Redesigning a minibinder against an Stc1 domain-containing protein

The surface covered by this binder belongs to an Stc1 domain-containing protein from Agaricomycotina. It includes a short helix and adjoining loop rich in hydrophobic residues, several nearby acidic side chains, and a tail ending in two phenylalanines.

Target sequence: MAELSTSPTTSSSSIELNDALFCHHGREVCSDCQFDGREDNNLVFGFDPSPRDPLNVPDYSLNKEGKYNCKKHGSDTCNLCYNWKKQISKLNKEAKKSGRKDSGSNFF

The starting binder is a 74-residue helical minibinder: QDVFIEFRRLFSSPKRERLFYRILRHYRKEKSVKKLKKELKKYKKFLKKTKSPDRRIFYNLVIRFLKRLIKERQ

The predicted pose of the binder on its target:
């Protein structure tokens, strides 16, 4: 498995919660980290890029194996706390209702 | 034939490669052919919708991977 470190903001400053990427503060969009994971996370969960609001991230803790467990259930793959697909679907609908349009992305 | 090898040849961006790897890992967890076919349809729609040449290449690679994964599970 290849190491894929080459972000201007250093790749070690991000965390992964059930396949979704967040800054080390646990935020999907963070101005302090100059981090915006929304496009990438949309694609991982089968959504086209969208101008949606950031994911709401539940409380988590780092376990001894380096995994991030939800505090409510103690699971690093929790289908309730980390159901990103459901949240993204809801947030996309809210963004469309508000008339927001896709913005260009530096990623592509 | 390896989708991952073809991706590395066509893209030299580590960020795009990492994203592609995350997508592949995510879909490998999905054992339902029905759900995988649904995701394949979504990516085909993304491909039709995009005006970006780089996104078109990227989506085509994900589509190839999903087709291969579906074939393996049938």
């Amino acid at each position: 498995m290849a190491e894929l470190s080459t972000s201007p903001t250093t790749s070690s400053s991000s965390i992964e919660l059930n396949d979704a990427l967040f800054c080390h503060h646990g935020r999907e969009v963070c101005s302090d980290c100059q981090f915006d994971g929304r496009e990438d996370n949309n694609l991982v969960f089968g959504f086209d890029p969208s101008p949606r609001d950031p994911l709401n991230v539940p409380d988590y803790s780092l376990n001894k194996e380096g995994k991030y467990n939800c505090k409510k259930h103690g699971s690093d793959t929790c289908n309730l706390c980390y159901n990103w697909k459901k949240q993204i679907s809801k947030l996309n609908k809210e963004a469309k209702k508000s008339g927001r349009k896709d913005s260009g992305s530096n990623f592509f | 034939q390896d989708v991952f090898i073809e991706f590395r040849r066509l893209f030299s961006s580590p960020k795009r490669e990492r994203l592609f790897y995350r997508i592949l890992r995510h879909y490998r967890k999905e054992k339902s052919v029905k759900k995988l076919k649904k995701e394949l349809k979504k990516y085909k729609k993304f491909l039709k919708k995009t005006k970006s040449p780089d996104r078109r290449i990227f989506y085509n690679l994900v589509i190839r991977f999903l087709k291969r994964l579906i074939k393996e599970r049938q």

All structures here are computed models, and the binding outcomes drawn from them are predictions, not measurements. Each candidate mutates the working design, meaning the best binder so far, and is compared with it.

The first candidate changes E to N at position 39, and its predicted binding resembles that of the working design. The glutamate, on the binder's third helix, forms a salt bridge with target K85, whereas asparagine only grazes target F45 and G46. The bridge seems dispensable, though a new hydrogen bond from binder Y27 to the target V44 backbone may compensate.

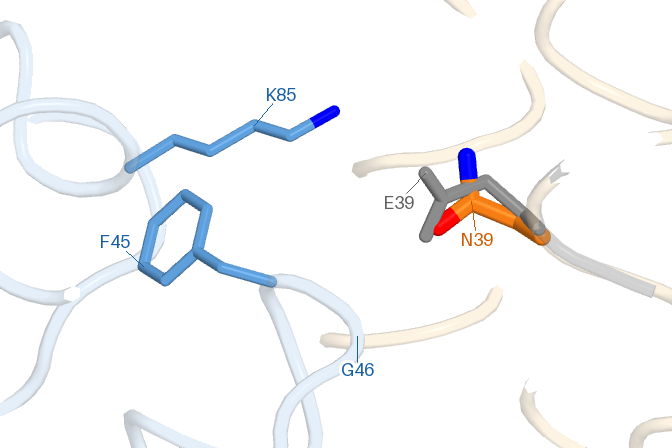
E to N at position 39, with the old side chain gray, the new one orange, and target F45, G46 and K85 blue. Throughout, dashed lines are the polar contacts of just the one model drawn; the text goes by what most predictions agree on, which may be fewer bonds.

With R to M at position 18, predicted binding rises. On the second helix, arginine barely reaches target S11, while methionine rests against target L21. A flexible nonpolar side chain suits a leucine neighbor, which may outweigh the lost salt bridge between binder R25 and target D19. This mutation is carried forward.

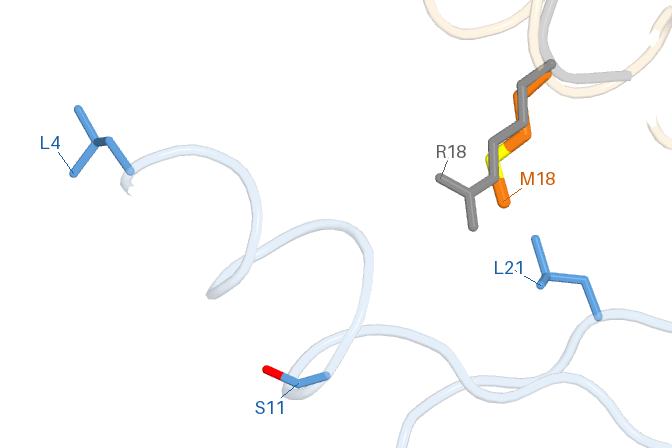
R to M at position 18, with target L4, S11 and L21.

Changing P to Q at position 14 gives a binder expected to hold the target far more loosely. Neither residue keeps contact with the target, but binder R16 loses target F108 and binder I23 loses target L43. Proline restricts the backbone, so it may help set the position of the second helix.

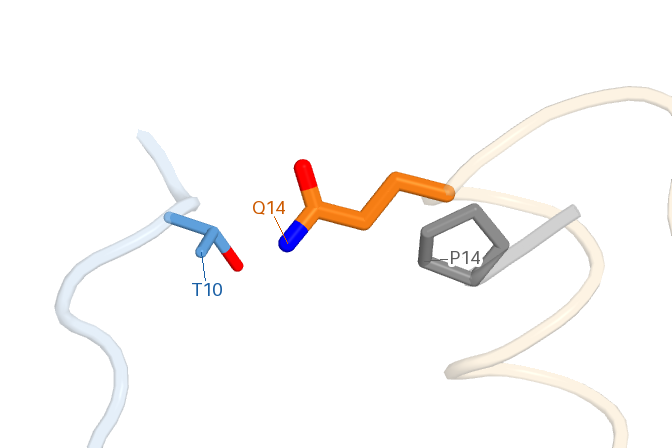
P to Q at position 14, with target T10.

The next candidate combines Q to N at position 1, H to Y at position 26 and D to K at position 54, and its computed affinity rises. Position 1 stays off the interface. Binder Y26 gives up histidine's hydrogen bond to target D19 but lays its larger ring against target D19, V44 and F45. On the fourth helix, K54 lies against target F108, which aspartate hardly touched. Lysine's long hydrocarbon stem plausibly suits that ring, although the gain cannot be assigned to one mutation. Elsewhere, binder K42 leaves the like charge of target K85 for target G46 and F47. All three mutations join the working design.

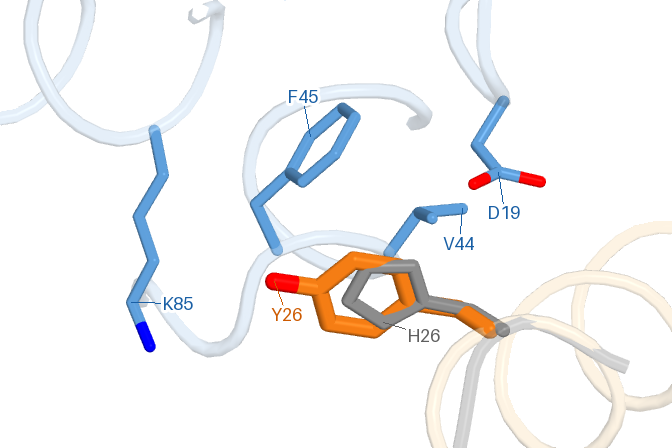
H to Y at position 26, with target D19, V44, F45 and K85.

Relative to this new working design, K to N at position 42 is predicted to bind worse. Asparagine keeps the hydrogen bond to the target G46 backbone but no longer lies against target F47, suggesting that lysine's length matters. Binder K15 also loses target S7.

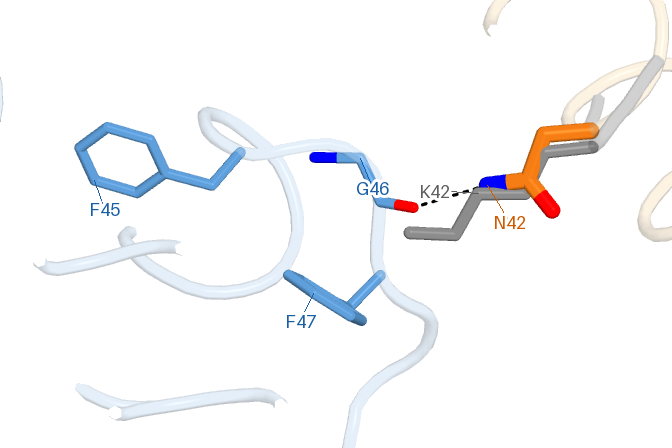
K to N at position 42, with target F45, G46 and F47.

For E to A at position 39, R to L at position 55 and Y to W at position 59, predicted affinity stays about the same. The binder shifts, losing the salt bridge to target K85 and tyrosine's hydrogen bond to target D48. Position 55 trades target F108 for F107, while W59 meets target L43 and F108 and hydrogen bonds to the target F107 backbone. These gains may balance the losses.

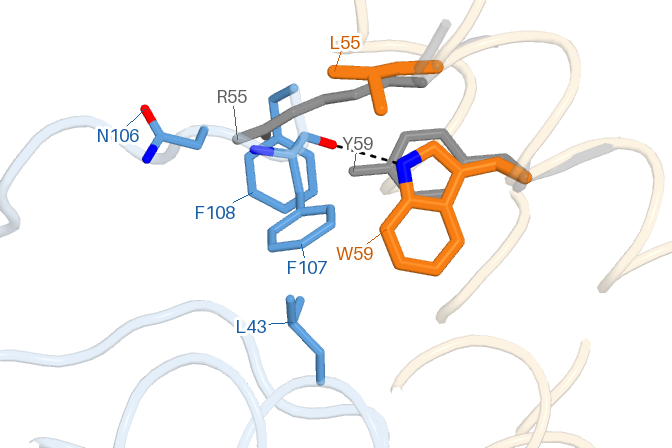
R to L at position 55 and Y to W at position 59, with the old binder overlaid on the new pose beside target L43, F107 and F108.

With L to F at position 19, R to E at position 22 and F to H at position 58, modelled binding trails the working design by a wide margin. Beforehand, binder L19 touches target D40 and F107, R22 hydrogen bonds to target N41 and the D19 backbone, and F58 spans target L43, F107 and F108. Afterward the binder docks differently, with F19 and E22 both meeting target K85 and F108, and H58 scarcely touching the target. Reversing a charge near acidic residues while reshaping the hydrophobic contacts probably undermines the original fit.

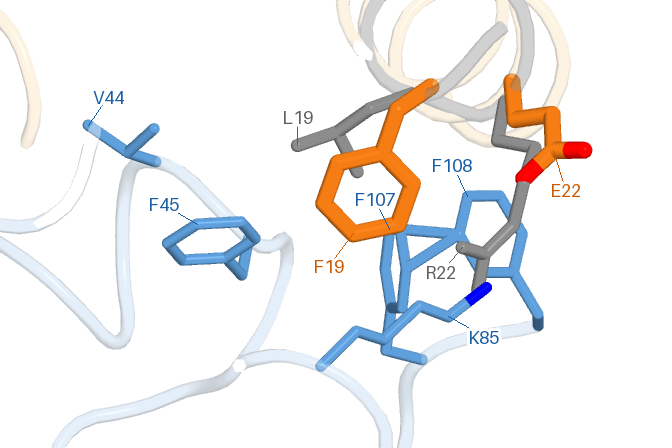
L to F at position 19 and R to E at position 22, with the old binder overlaid on the new pose beside target F45, K85, F107 and F108.

Given L to M at position 19, K to F at position 29 and F to Y at position 58, predicted binding drops sharply. In a shifted pose, M19 touches target L43 instead of D40 and F107, and F29 cannot replace lysine's salt bridge to target D19. Binder Y58 leaves the target's terminal phenylalanines and hydrogen bonds to target D40, so its hydroxyl may favor a less useful arrangement.

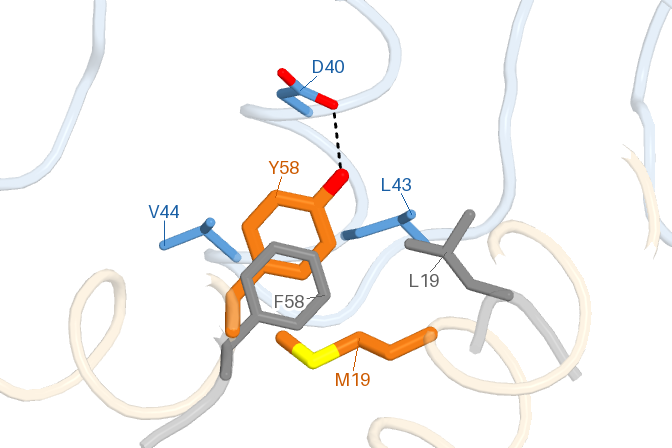
L to M at position 19 and F to Y at position 58, with the old binder overlaid on the new pose beside target D40, L43 and V44.

A candidate with L to K at position 19, K to M at position 42 and Y to W at position 59 is expected to bind much more loosely. K19 gains a salt bridge to target D40, but putting a charge against target F107 may cost more than that returns. M42 loses both target F47 and the hydrogen bond to target G46, and W59 exchanges target D48 for L43. Tryptophan was tolerated in an earlier combination, so suspicion leans toward the other two mutations.

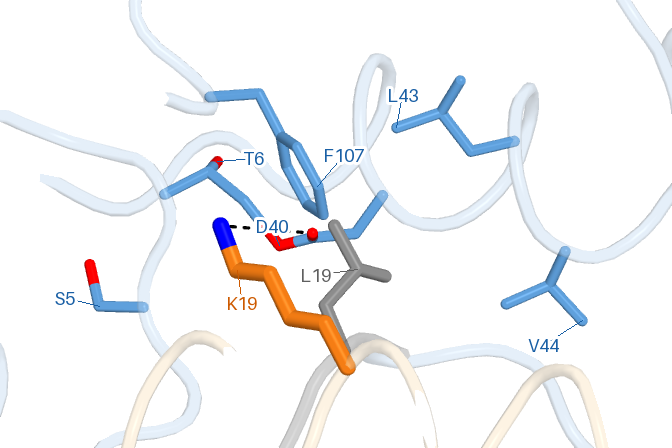
L to K at position 19, with target D40, L43, V44 and F107.

The binder next takes F to V at position 7, K to Q at position 15 and F to W at position 58, and its computed affinity falls. None of the new residues holds a target contact. Valine is presumably too short to reach target F107, glutamine lets go of target S7, and tryptophan may fit poorly among target L43, F107 and F108.

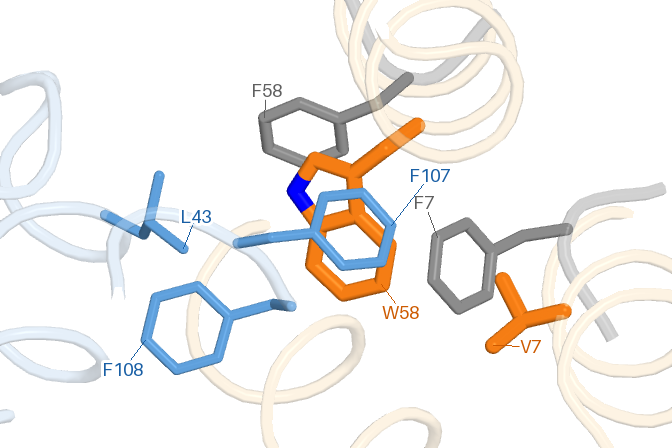
F to W at position 58 and F to V at position 7, with target L43, F107 and F108.

Against the working design, R to H at position 16, K to N at position 42 and L to F at position 61 together are predicted to bind worse. Arginine hydrogen bonds to the backbones of target N106 and F107; histidine keeps only the latter bond, though it adds contact with target F108. Position 61 stays off the interface. N42 merely brushes target G46, and since this mutation was unfavorable alone, it could explain much of the decline.

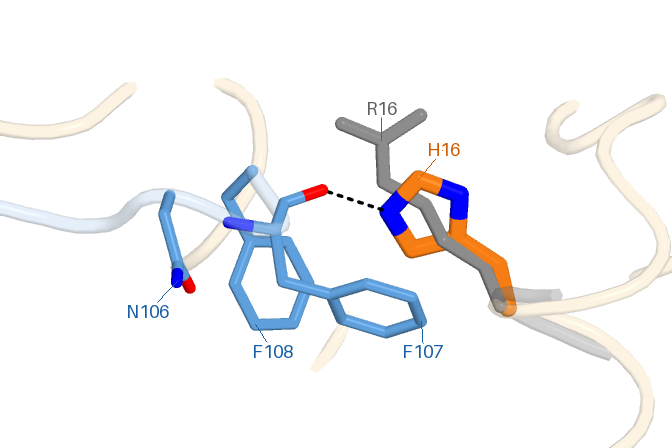
R to H at position 16, with target N106, F107 and F108.

For K to Y at position 54, predicted affinity goes down steeply. An aromatic ring might seem a natural partner for target F108, but tyrosine makes no lasting contact where lysine did. Binder L19 and F58 also lose target F107, suggesting a wider disturbance around the target's tail.

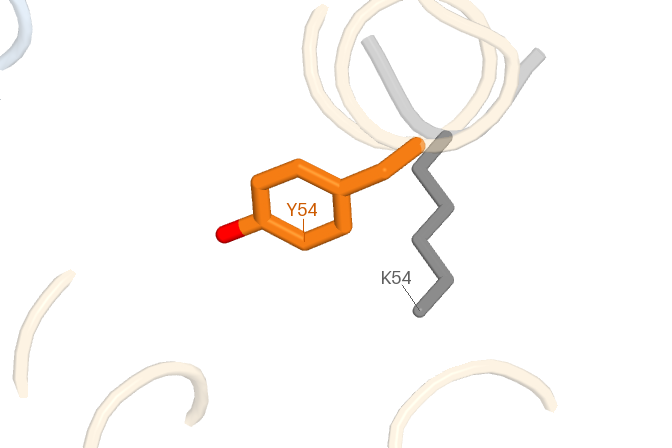
K to Y at position 54, with the old binder overlaid on the new pose and no target residue near enough to draw.

With R to Q at position 22, Y to H at position 26 and F to W at position 58, modelled binding lags far behind the working design. Q22 keeps the backbone hydrogen bond to target D19 but loses target N41 and L21, and W58 loses target L43. H26 regains its hydrogen bond to target D19, apparently too little to offset the reduced contact with the target's helix.

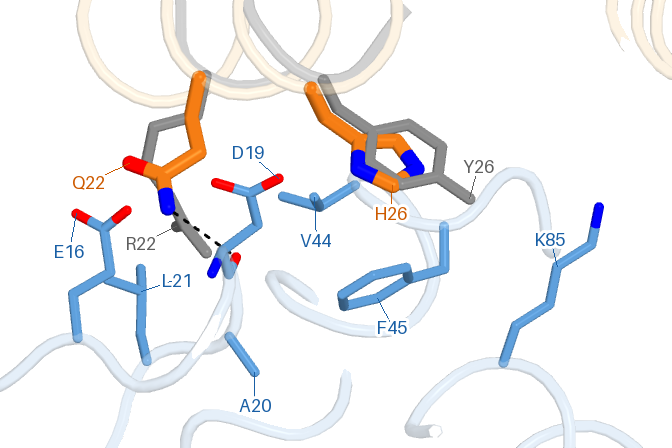
R to Q at position 22 and Y to H at position 26, with target D19, L21, V44 and F45.

Given S to D at position 52, predicted binding stays level. Serine in this binder loop has no stable target contact, and aspartate only skims target F108, consistent with a peripheral position. The working design is unchanged.

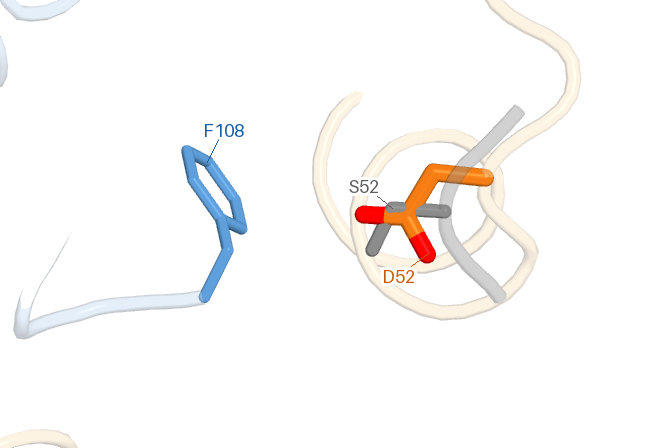
S to D at position 52, with target F108.

Changing M to F at position 18 gives a binder expected to hold the target about as tightly as before. Methionine touches target T10 in the current working design, while phenylalanine covers target T9, T10 and L21. Binder K42 loses target F47, perhaps cancelling the benefit. Methionine stays.

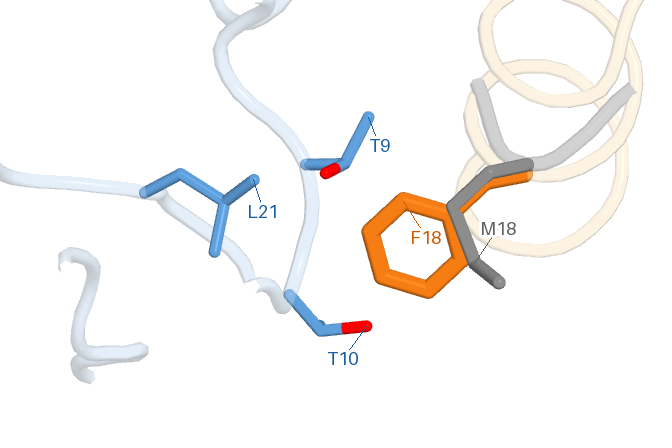
M to F at position 18, with target T9, T10 and L21.

When the binder takes R to H at position 16, Y to H at position 26 and E to Q at position 39, its computed affinity falls a long way. H16 touches target F108 but makes neither of arginine's backbone hydrogen bonds. H26 hydrogen bonds to target D19 instead of packing against it, and Q39 replaces a salt bridge with hydrogen bonds to target K85 and G46. Position 39 tolerated change earlier, so the histidines are the likelier cause.

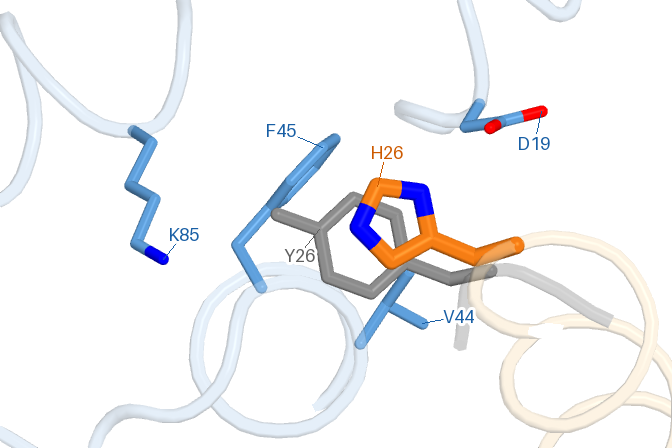
Y to H at position 26, with target D19, V44, F45 and K85.

Compared with the working design, R to I at position 16 is predicted to bind worse. Isoleucine sits against target F107 and F108, but its side chain cannot hydrogen bond to the tail's backbone. Binder K42 also loses target G46 and F47. Hydrophobic contact alone seems an incomplete substitute for arginine.

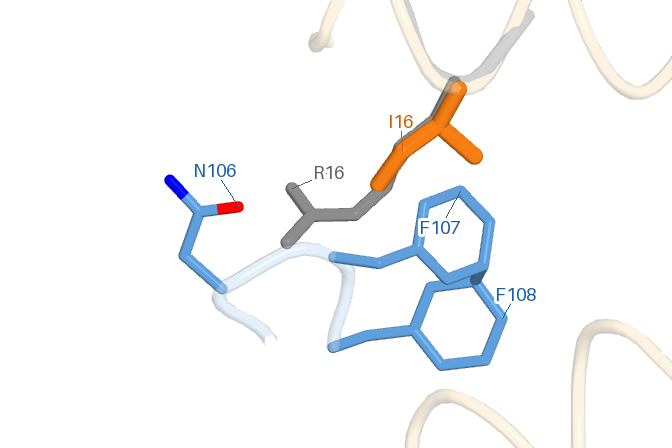
R to I at position 16, with target N106, F107 and F108.

The best design overall, predicted to bind better than the start, carries Q to N at position 1, R to M at position 18, H to Y at position 26 and D to K at position 54. Its interface is modelled with confidence.

Final sequence: NDVFIEFRRLFSSPKREMLFYRILRYYRKEKSVKKLKKELKKYKKFLKKTKSPKRRIFYNLVIRFLKRLIKERQ

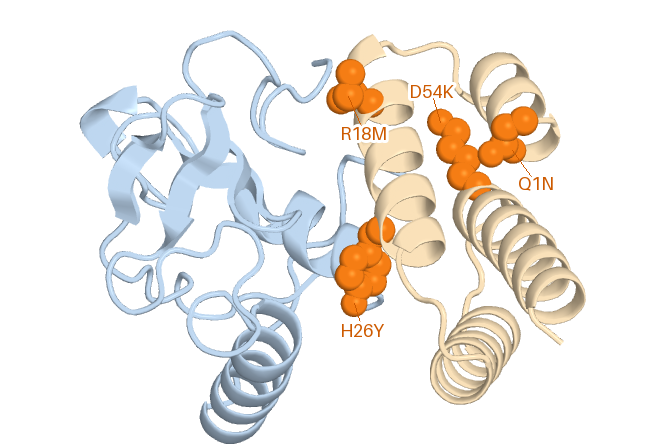
The whole final complex, with the target pale blue, the binder pale orange, and side chains that differ from the start as orange spheres.

The predictions favor a binder that holds the target's hydrophobic helix and aromatic tail together. Binder F7, L19, I23, Y26 and F58 supply that packing, although I23 is untested and the others were changed only in combinations. Position 18 favors a nonpolar side chain, either methionine or phenylalanine. Long basic side chains are favored at binder positions 16, 22 and 42, where they both pack and hydrogen bond to the target backbone, and lysine at 54, beside target F108. Binder positions 39 and 52 appear tolerant. The models argue against replacing binder P14 with glutamine, putting tyrosine at 54, or shortening R16 or K42. With less certainty about the individual causes, they also disfavor replacing binder L19 or R22, or exchanging F58 for a larger or more polar ring.